The target is a PIN domain-containing protein from archaea, and the sequence shown may be just one domain of it. The site is mostly helical, with hydrophobic side chains bordered by charged residues and loops. The binder is an 84-residue minibinder with four helices.

Target sequence: MSDNIFDSSAIINCIKAGKADKLLGQYTIELTKFEIGNYIWKRRSGLTEEECLKILRSILVLIESMNLLQVNFEEVMMIALKENITFYDASYLQAAIQYKLKLVTDDLKLYGVACKYVKSLRSLNL

Starting binder: NILRLVRQFLRKTRFNLLALDFLADADDGETFSEAMKKIAKEYGFDEEDFEQLEEDFDDAFEEYEYEFRNMSSEELRELERELQ

Predicted starting complex, target first:
Amino acid sequence: MSDNIFDSSAIINCIKAGKADKLLGQYTIELTKFEIGNYIWKRRSGLTEEECLKILRSILVLIESMNLLQVNFEEVMMIALKENITFYDASYLQAAIQYKLKLVTDDLKLYGVACKYVKSLRSLNL
Amino acid sequence: NILRLVRQFLRKTRFNLLALDFLADADDGETFSEAMKKIAKEYGFDEEDFEQLEEDFDDAFEEYEYEFRNMSSEELRELERELQ
């Protein structure tokens, strides 16, 4: 078990820190695409439509170089309810558990919960 | 070569996000293009180098995207090791 699943927080921070190479051939879930899209949309002031689309496309190309895993939605709900975390955060954790991966996240609440189940890392420690 | 193209792609992607952060704190009127130039300069690219960098990004993105989409997970992990 030497492979990592990344949530959107860790992906963003790896890119900003110049560590995006650490993502190549690693894991995430489809939800990340939506979270990244919303991240750009929230920051749209000062951008043209074309600029937003170019930024989105470059990040999506990078995410599509990763392996996109499926989650078990019933297990996601059980984790979310048990640990009192969002369904979205639980999706990353469920995938980490199911596929026996380390979780890389910079969301401190998810990090604390996930350590009960899998080895967890922050992007800083890659 | 593929290694050079990947480095250029990853650098552009990094600069895109750094410029977004810069704009989040900037006054009204700052554009993404202006933010990108400031980020590039911070990382050592003068104006002439920046113009070449933009041209290289465009070339790399077109060529890189096709090759990158066809790489296996093992090829991508080897690439990560070579980028170190």

All structures and outcomes here come from computation, and no affinity has been measured. Each variant is built on and compared with the parent, the best design up to that point.

## Variant 1: Arg77Leu

Arg77Leu, in binder helix 4, is predicted to be neutral. The arginine forms a salt bridge with target Asp3 and hydrogen bonds to target Tyr27 and the Gly25 backbone, whereas leucine simply rests against Gly25. These polar contacts seem to add little, perhaps because water competes for them. The parent stays.

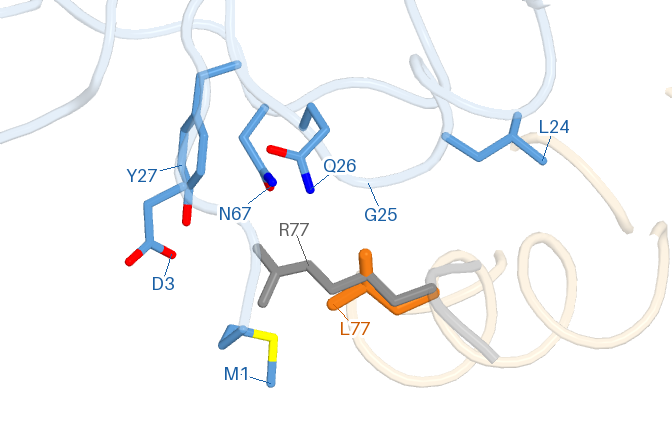
Arg77Leu near target Asp3, Gly25 and Tyr27, with the old side chain gray, the new one orange and target residues blue. These views use one predicted model apiece and draw its polar contacts as dashes; a bond that most other predictions lack is treated as absent in the text.

## Variant 2: Leu17Phe and Asp21Gln

With Leu17Phe and Asp21Gln in helix 1, predicted affinity is far lower. In the parent, Leu17 nestles among target Ile12, Ile15, Lys16 and Ile59, while binder Asp21 pairs with Lys16 and hydrogen bonds to target Tyr39. The variant cannot be placed reliably, so its contacts are unknown. Crowding by the ring, loss of the charge, or both could be responsible.

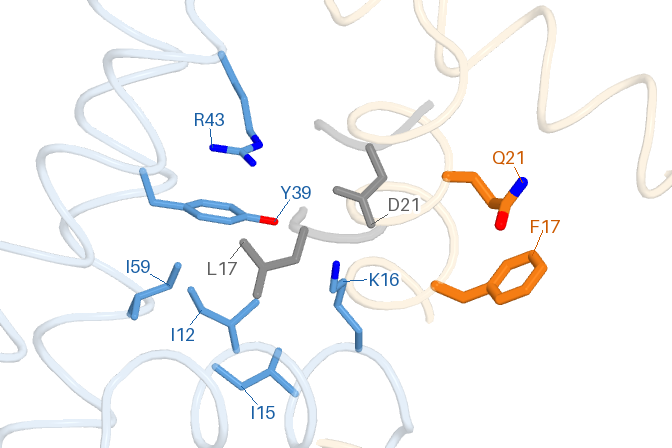
Leu17Phe and Asp21Gln laid onto the parent's pose, near target Ile12, Ile15, Lys16, Tyr39 and Ile59.

## Variant 3: Phe32Lys and Ser73Gln

The variant carrying Phe32Lys and Ser73Gln is a far poorer predicted binder. Phe32, in helix 2, covers target Leu47, Glu51 and Ile55 and makes a backbone hydrogen bond with Gly46. Lysine keeps only Glu51, now as a salt bridge. In helix 4, Gln73 preserves serine's hydrogen bond to target Asn67 and adds one to the Gly25 backbone. Lost hydrophobic cover is the likelier cause, though the edits are not separated.

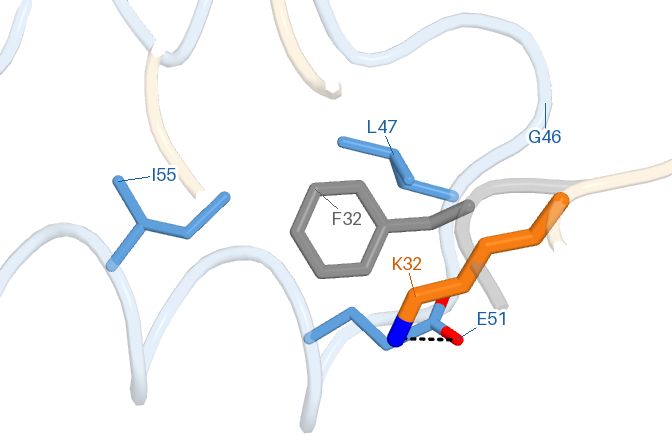
Phe32Lys beside target Gly46, Leu47, Glu51 and Ile55.

## Variant 4: Leu10Phe and Asp21Leu

Together, Leu10Phe and Asp21Leu are predicted to be strongly deleterious. The binder adopts a different pose, in which Phe10 touches target Ala20 but lacks leucine's contact with target Asp21. Binder Leu21 lies against target Ile15 and Lys16 and cannot reproduce aspartate's salt bridge or its hydrogen bond to Tyr39. Either edit could have displaced helix 1.

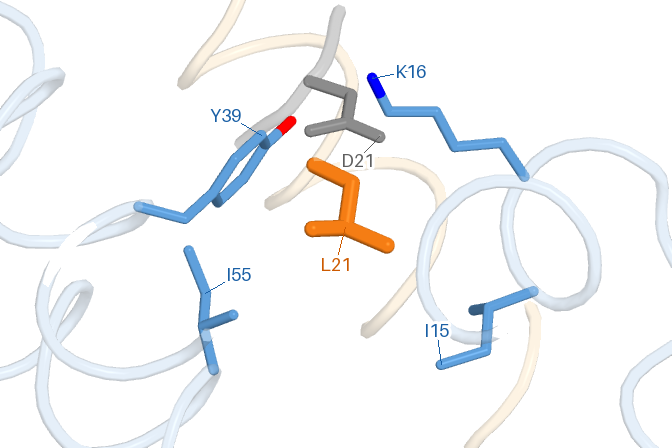
Asp21Leu near target Ile15, Lys16 and Tyr39, with the parent laid onto the new pose.

## Variant 5: Leu83Ser

Leu83Ser, late in helix 4, is predicted to bind worse. Leucine leans against target Asp21, and serine hydrogen bonds to it instead. Binder Leu79 and Glu80 also lose touch with target Leu24, although binder Leu10 gains Leu62. The larger side chain may help seat this end of the helix.

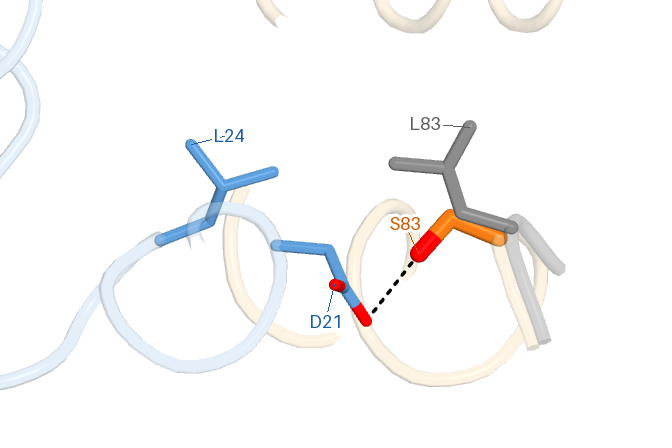
Leu83Ser beside target Asp21 and Leu24.

## Variant 6: Leu10Pro and Phe68Tyr

The pair Leu10Pro and Phe68Tyr underperforms badly in silico. The pose shifts, and Pro10 only grazes target Ala20. In helix 3, Tyr68 finds no consistent partner, whereas phenylalanine meets target Leu24 and Ser65. Proline may distort helix 1, and tyrosine's hydroxyl may fit poorly, but their effects cannot be told apart.

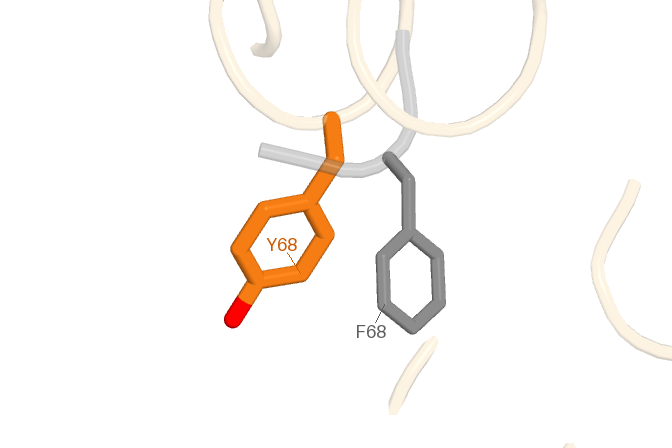
Phe68Tyr with the parent laid onto the new pose and no target residue close enough to draw.

## Variant 7: Leu20Val and Phe32Lys

Combining Leu20Val with Phe32Lys gives a much poorer predicted binder. The shorter valine in helix 1 still reaches target Arg43 and Ile55, but not Leu47. Lys32 offers only a salt bridge to target Glu51. Both edits thus withdraw from Leu47, and new salt bridges elsewhere, to target Arg43 and Lys54, apparently cannot compensate.

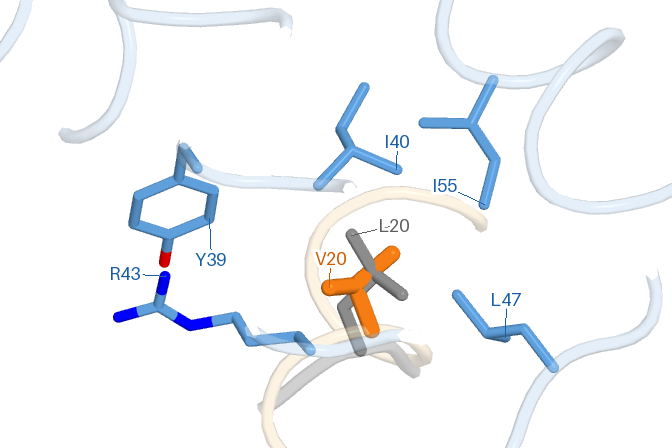
Leu20Val among target Tyr39, Ile40, Arg43, Leu47 and Ile55.

## Variant 8: Leu17Tyr

Leu17Tyr alone is predicted to bind far worse. No dependable pose emerges, as in the variant containing Leu17Phe. The hollow lined by target Ile12, Ile15 and Ile59 probably suits leucine but is too tight for an aromatic ring.

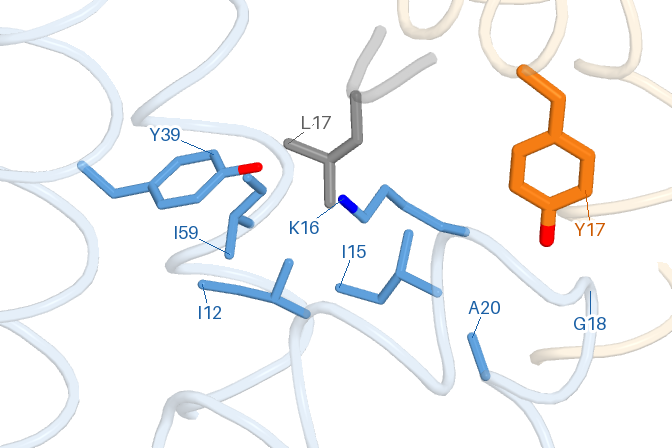
Leu17Tyr laid onto the parent's pose, near target Ile12, Ile15, Lys16 and Ile59.

## Variant 9: Lys12Leu and Phe68Leu

With Lys12Leu and Phe68Leu, predicted affinity is higher. Position 12, in helix 1, has no lasting target contact with either side chain. Leu68 keeps target Ser65 and trades Leu24 for Val61. Binder Leu10 gains target Leu62 and binder Asp58 pairs with target Lys54, while binder Phe9 and Phe61 lose Val61 and Ser58, respectively. The smaller residue at 68 may let the helices settle, or Leu12 may act indirectly. Both edits carry forward in the new parent.

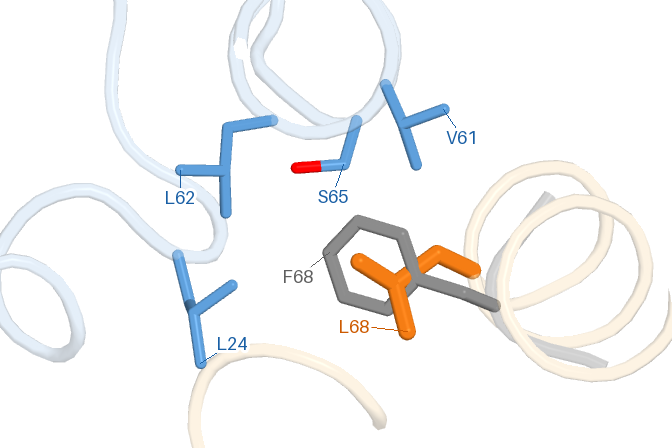
Phe68Leu near target Leu24, Val61, Leu62 and Ser65.

## Variant 10: Phe32Ile and Asp58Leu

Phe32Ile with Asp58Leu is predicted to be highly deleterious. Isoleucine retains target Leu47, Glu51 and Ile55 but loses the backbone hydrogen bond to Gly46. In helix 3, Leu58 gives up the salt bridge to target Lys54 and gains nothing steady. Either loss may matter, so hydrophobicity alone at position 32 cannot be assumed sufficient.

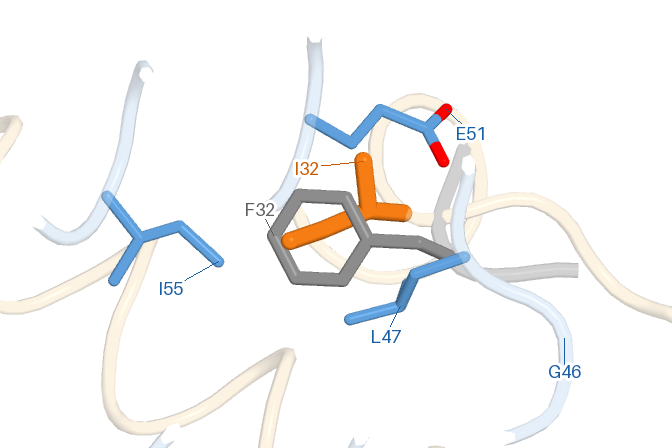
Phe32Ile beside target Gly46, Leu47, Glu51 and Ile55.

## Variant 11: Arg14Met and Leu18Asp

The helix 1 edits Arg14Met and Leu18Asp underperform in silico. Methionine keeps target Ile15 and Lys16, but loses arginine's contact with Gly18 and its hydrogen bond to the Lys16 backbone. Asp18 scarcely reaches Lys16, which leucine lies against, so the opposite charge yields no salt bridge. Both losses could contribute.

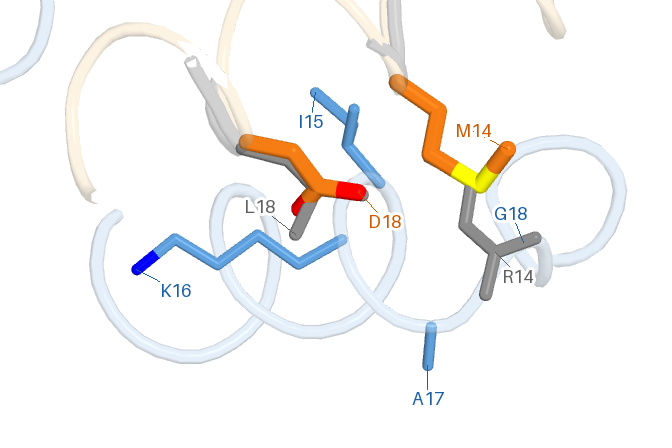
Arg14Met and Leu18Asp beside target Ile15, Lys16, Ala17 and Gly18.

## Variant 12: Glu80Ala

Glu80Ala, in helix 4, leaves predicted affinity about the same. Glutamate forms a salt bridge with target Lys22 but sits close to the like-charged target Asp21. Alanine removes both interactions and keeps the contact with target Leu24. Attraction and repulsion may roughly cancel here, and the edit is not carried forward.

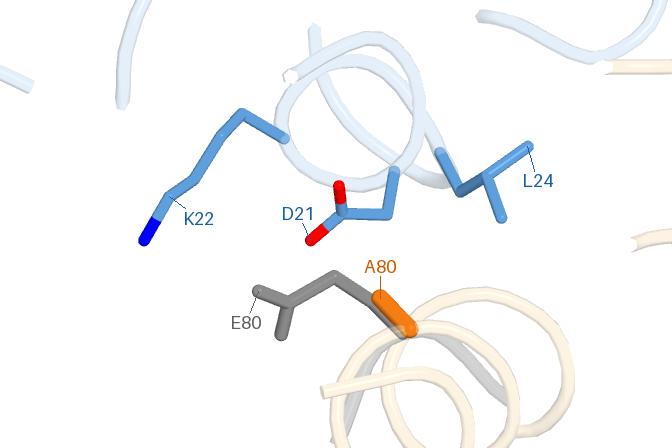
Glu80Ala near target Asp21, Lys22 and Leu24.

## Variant 13: Glu80Asp

Glu80Asp is a poorer predicted binder than the parent. The shorter acid remains near target Asp21 but reaches neither Lys22 nor Leu24. It appears to keep the repulsion without the compensating contacts, which would explain why alanine fares better.

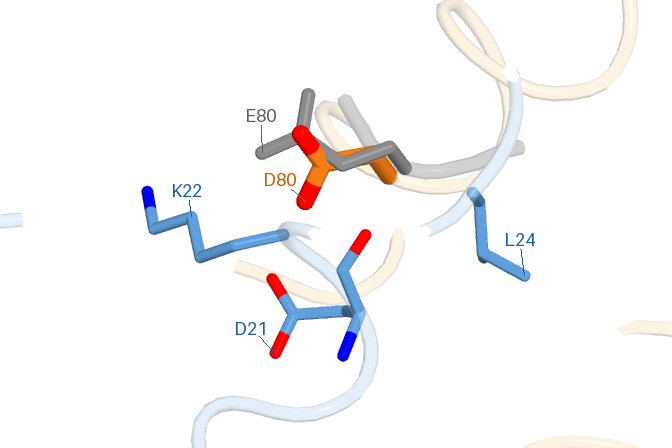
Glu80Asp near target Asp21, Lys22 and Leu24.

## Variant 14: Arg14Pro

Predicted affinity is much lower with Arg14Pro. Like methionine, proline touches target Ile15 and Lys16 but loses Gly18 and the hydrogen bond to the Lys16 backbone. It also lacks the amide hydrogen that a helix needs, so disruption of helix 1 may account for the larger penalty.

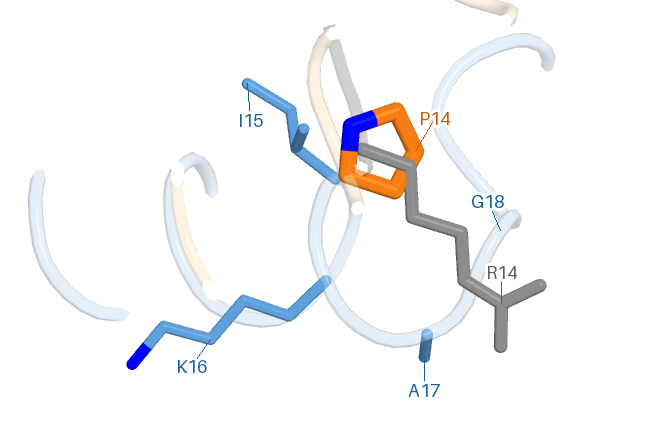
Arg14Pro beside target Ile15, Lys16, Ala17 and Gly18.

## Variant 15: Phe57Trp

Phe57Trp, in helix 3, is predicted to be neutral. Both rings lie against target Lys54 and Ser58, and a new salt bridge from binder Glu54 to Lys54 brings no evident benefit. There seems to be room for extra bulk but no reward for it, and the parent is retained.

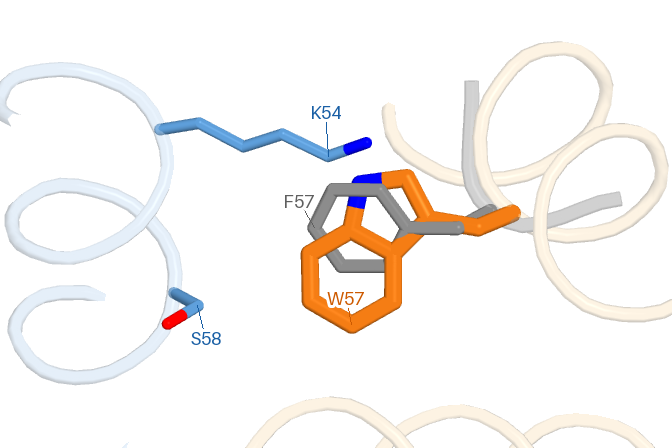
Phe57Trp against target Lys54 and Ser58.

## Variant 16: Thr13His

Thr13His, in helix 1, is predicted to bind better. Threonine touches target Ile15, whereas histidine reaches Ser58 and Leu62. Binder Leu20 also gains target Ile40, and binder Phe61 regains Ser58. The partly polar ring plausibly fills space between a hydroxyl and a hydrophobic side chain. Binder Asp21 now pairs with target Arg43, but that bridge also appears in several poorer variants and is unlikely to explain the gain alone. This variant becomes the parent.

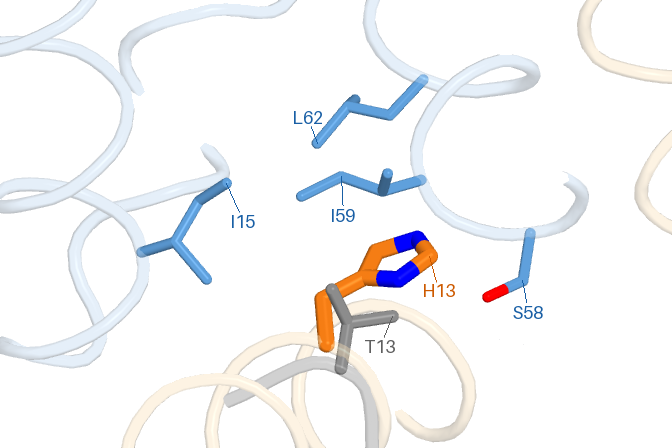
Thr13His among target Ile15, Ser58, Ile59 and Leu62.

## Variant 17: Asn16Ile and Phe32Lys

Asn16Ile with Phe32Lys is predicted to be deleterious. In helix 1, Ile16 touches target Ile55 just as asparagine does, while Lys32 again has only the Glu51 salt bridge. Binder Leu17 loses target Ile59, and Leu20 loses Ile40 and Leu47, despite added contacts from His13. Phe32Lys is never tested alone, but its presence in several poorer variants makes it the main suspect.

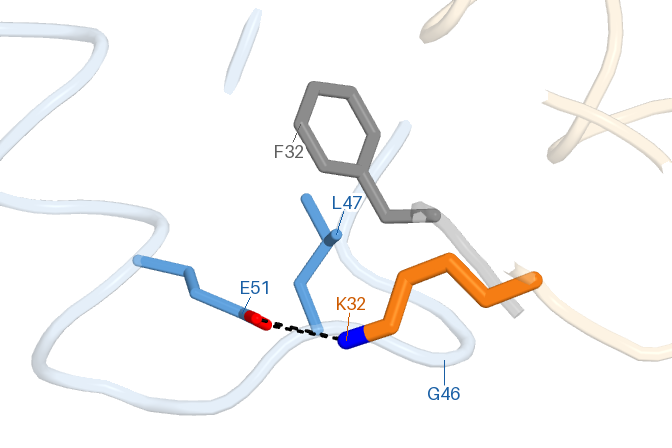
Phe32Lys near target Gly46, Leu47 and Glu51, with the parent laid onto the new pose.

## Variant 18: Glu65Ala

Glu65Ala, in helix 3, performs about as well as the parent in silico. The starting design's salt bridge from Glu65 to target Arg57 is already absent in the parent, and alanine preserves the remaining contact with target Val61. The carboxylate seems dispensable, and the parent is unchanged.

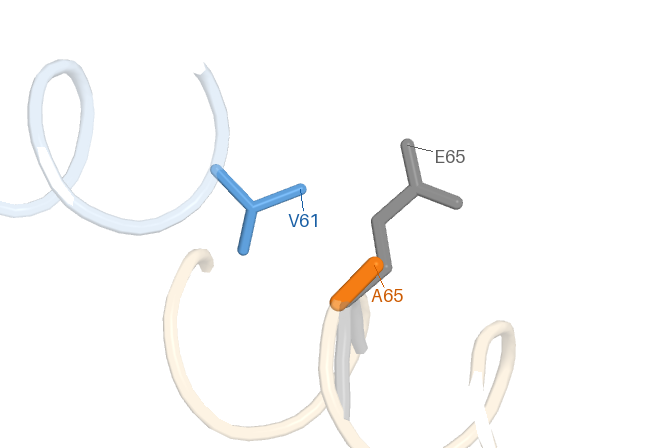
Glu65Ala beside target Val61.

## The final design

The best design is variant 16, which carries Lys12Leu, Thr13His and Phe68Leu. It is predicted to bind far better than the starting design, and its interface is modelled with confidence.

Final binder: NILRLVRQFLRLHRFNLLALDFLADADDGETFSEAMKKIAKEYGFDEEDFEQLEEDFDDAFEEYEYELRNMSSEELRELERELQ

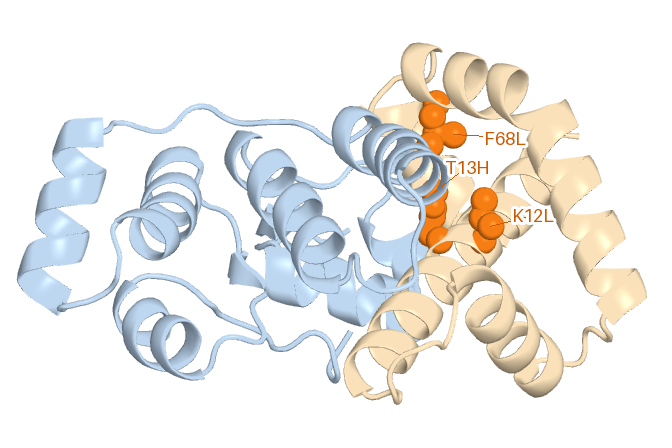
The final complex, with the target pale blue, the binder pale orange and side chains that differ from the start as orange spheres.

## What the target wants

The predictions favor an intact helix 1 with closely fitted side chains. The clearest support is for Leu17 among the target's isoleucines, Arg14 against the target's Lys16 backbone, and His13 reaching target Ser58 and Leu62. Paired edits also favor keeping binder Leu20 and Phe32 over target Leu47 and Ile55, and binder Asp21 beside target Lys16, Tyr39 and Arg43.

In helices 3 and 4, the predictions favor leucine at binder position 68, tested only together with Leu12, and leucine over serine at 83. Positions 57, 65 and 77 tolerate the edits tried, and position 80 accepts glutamate or alanine. They argue against aromatic rings at 17, proline in helix 1, aspartate at 80, and trading hydrophobic contact for a salt bridge or hydrogen bond.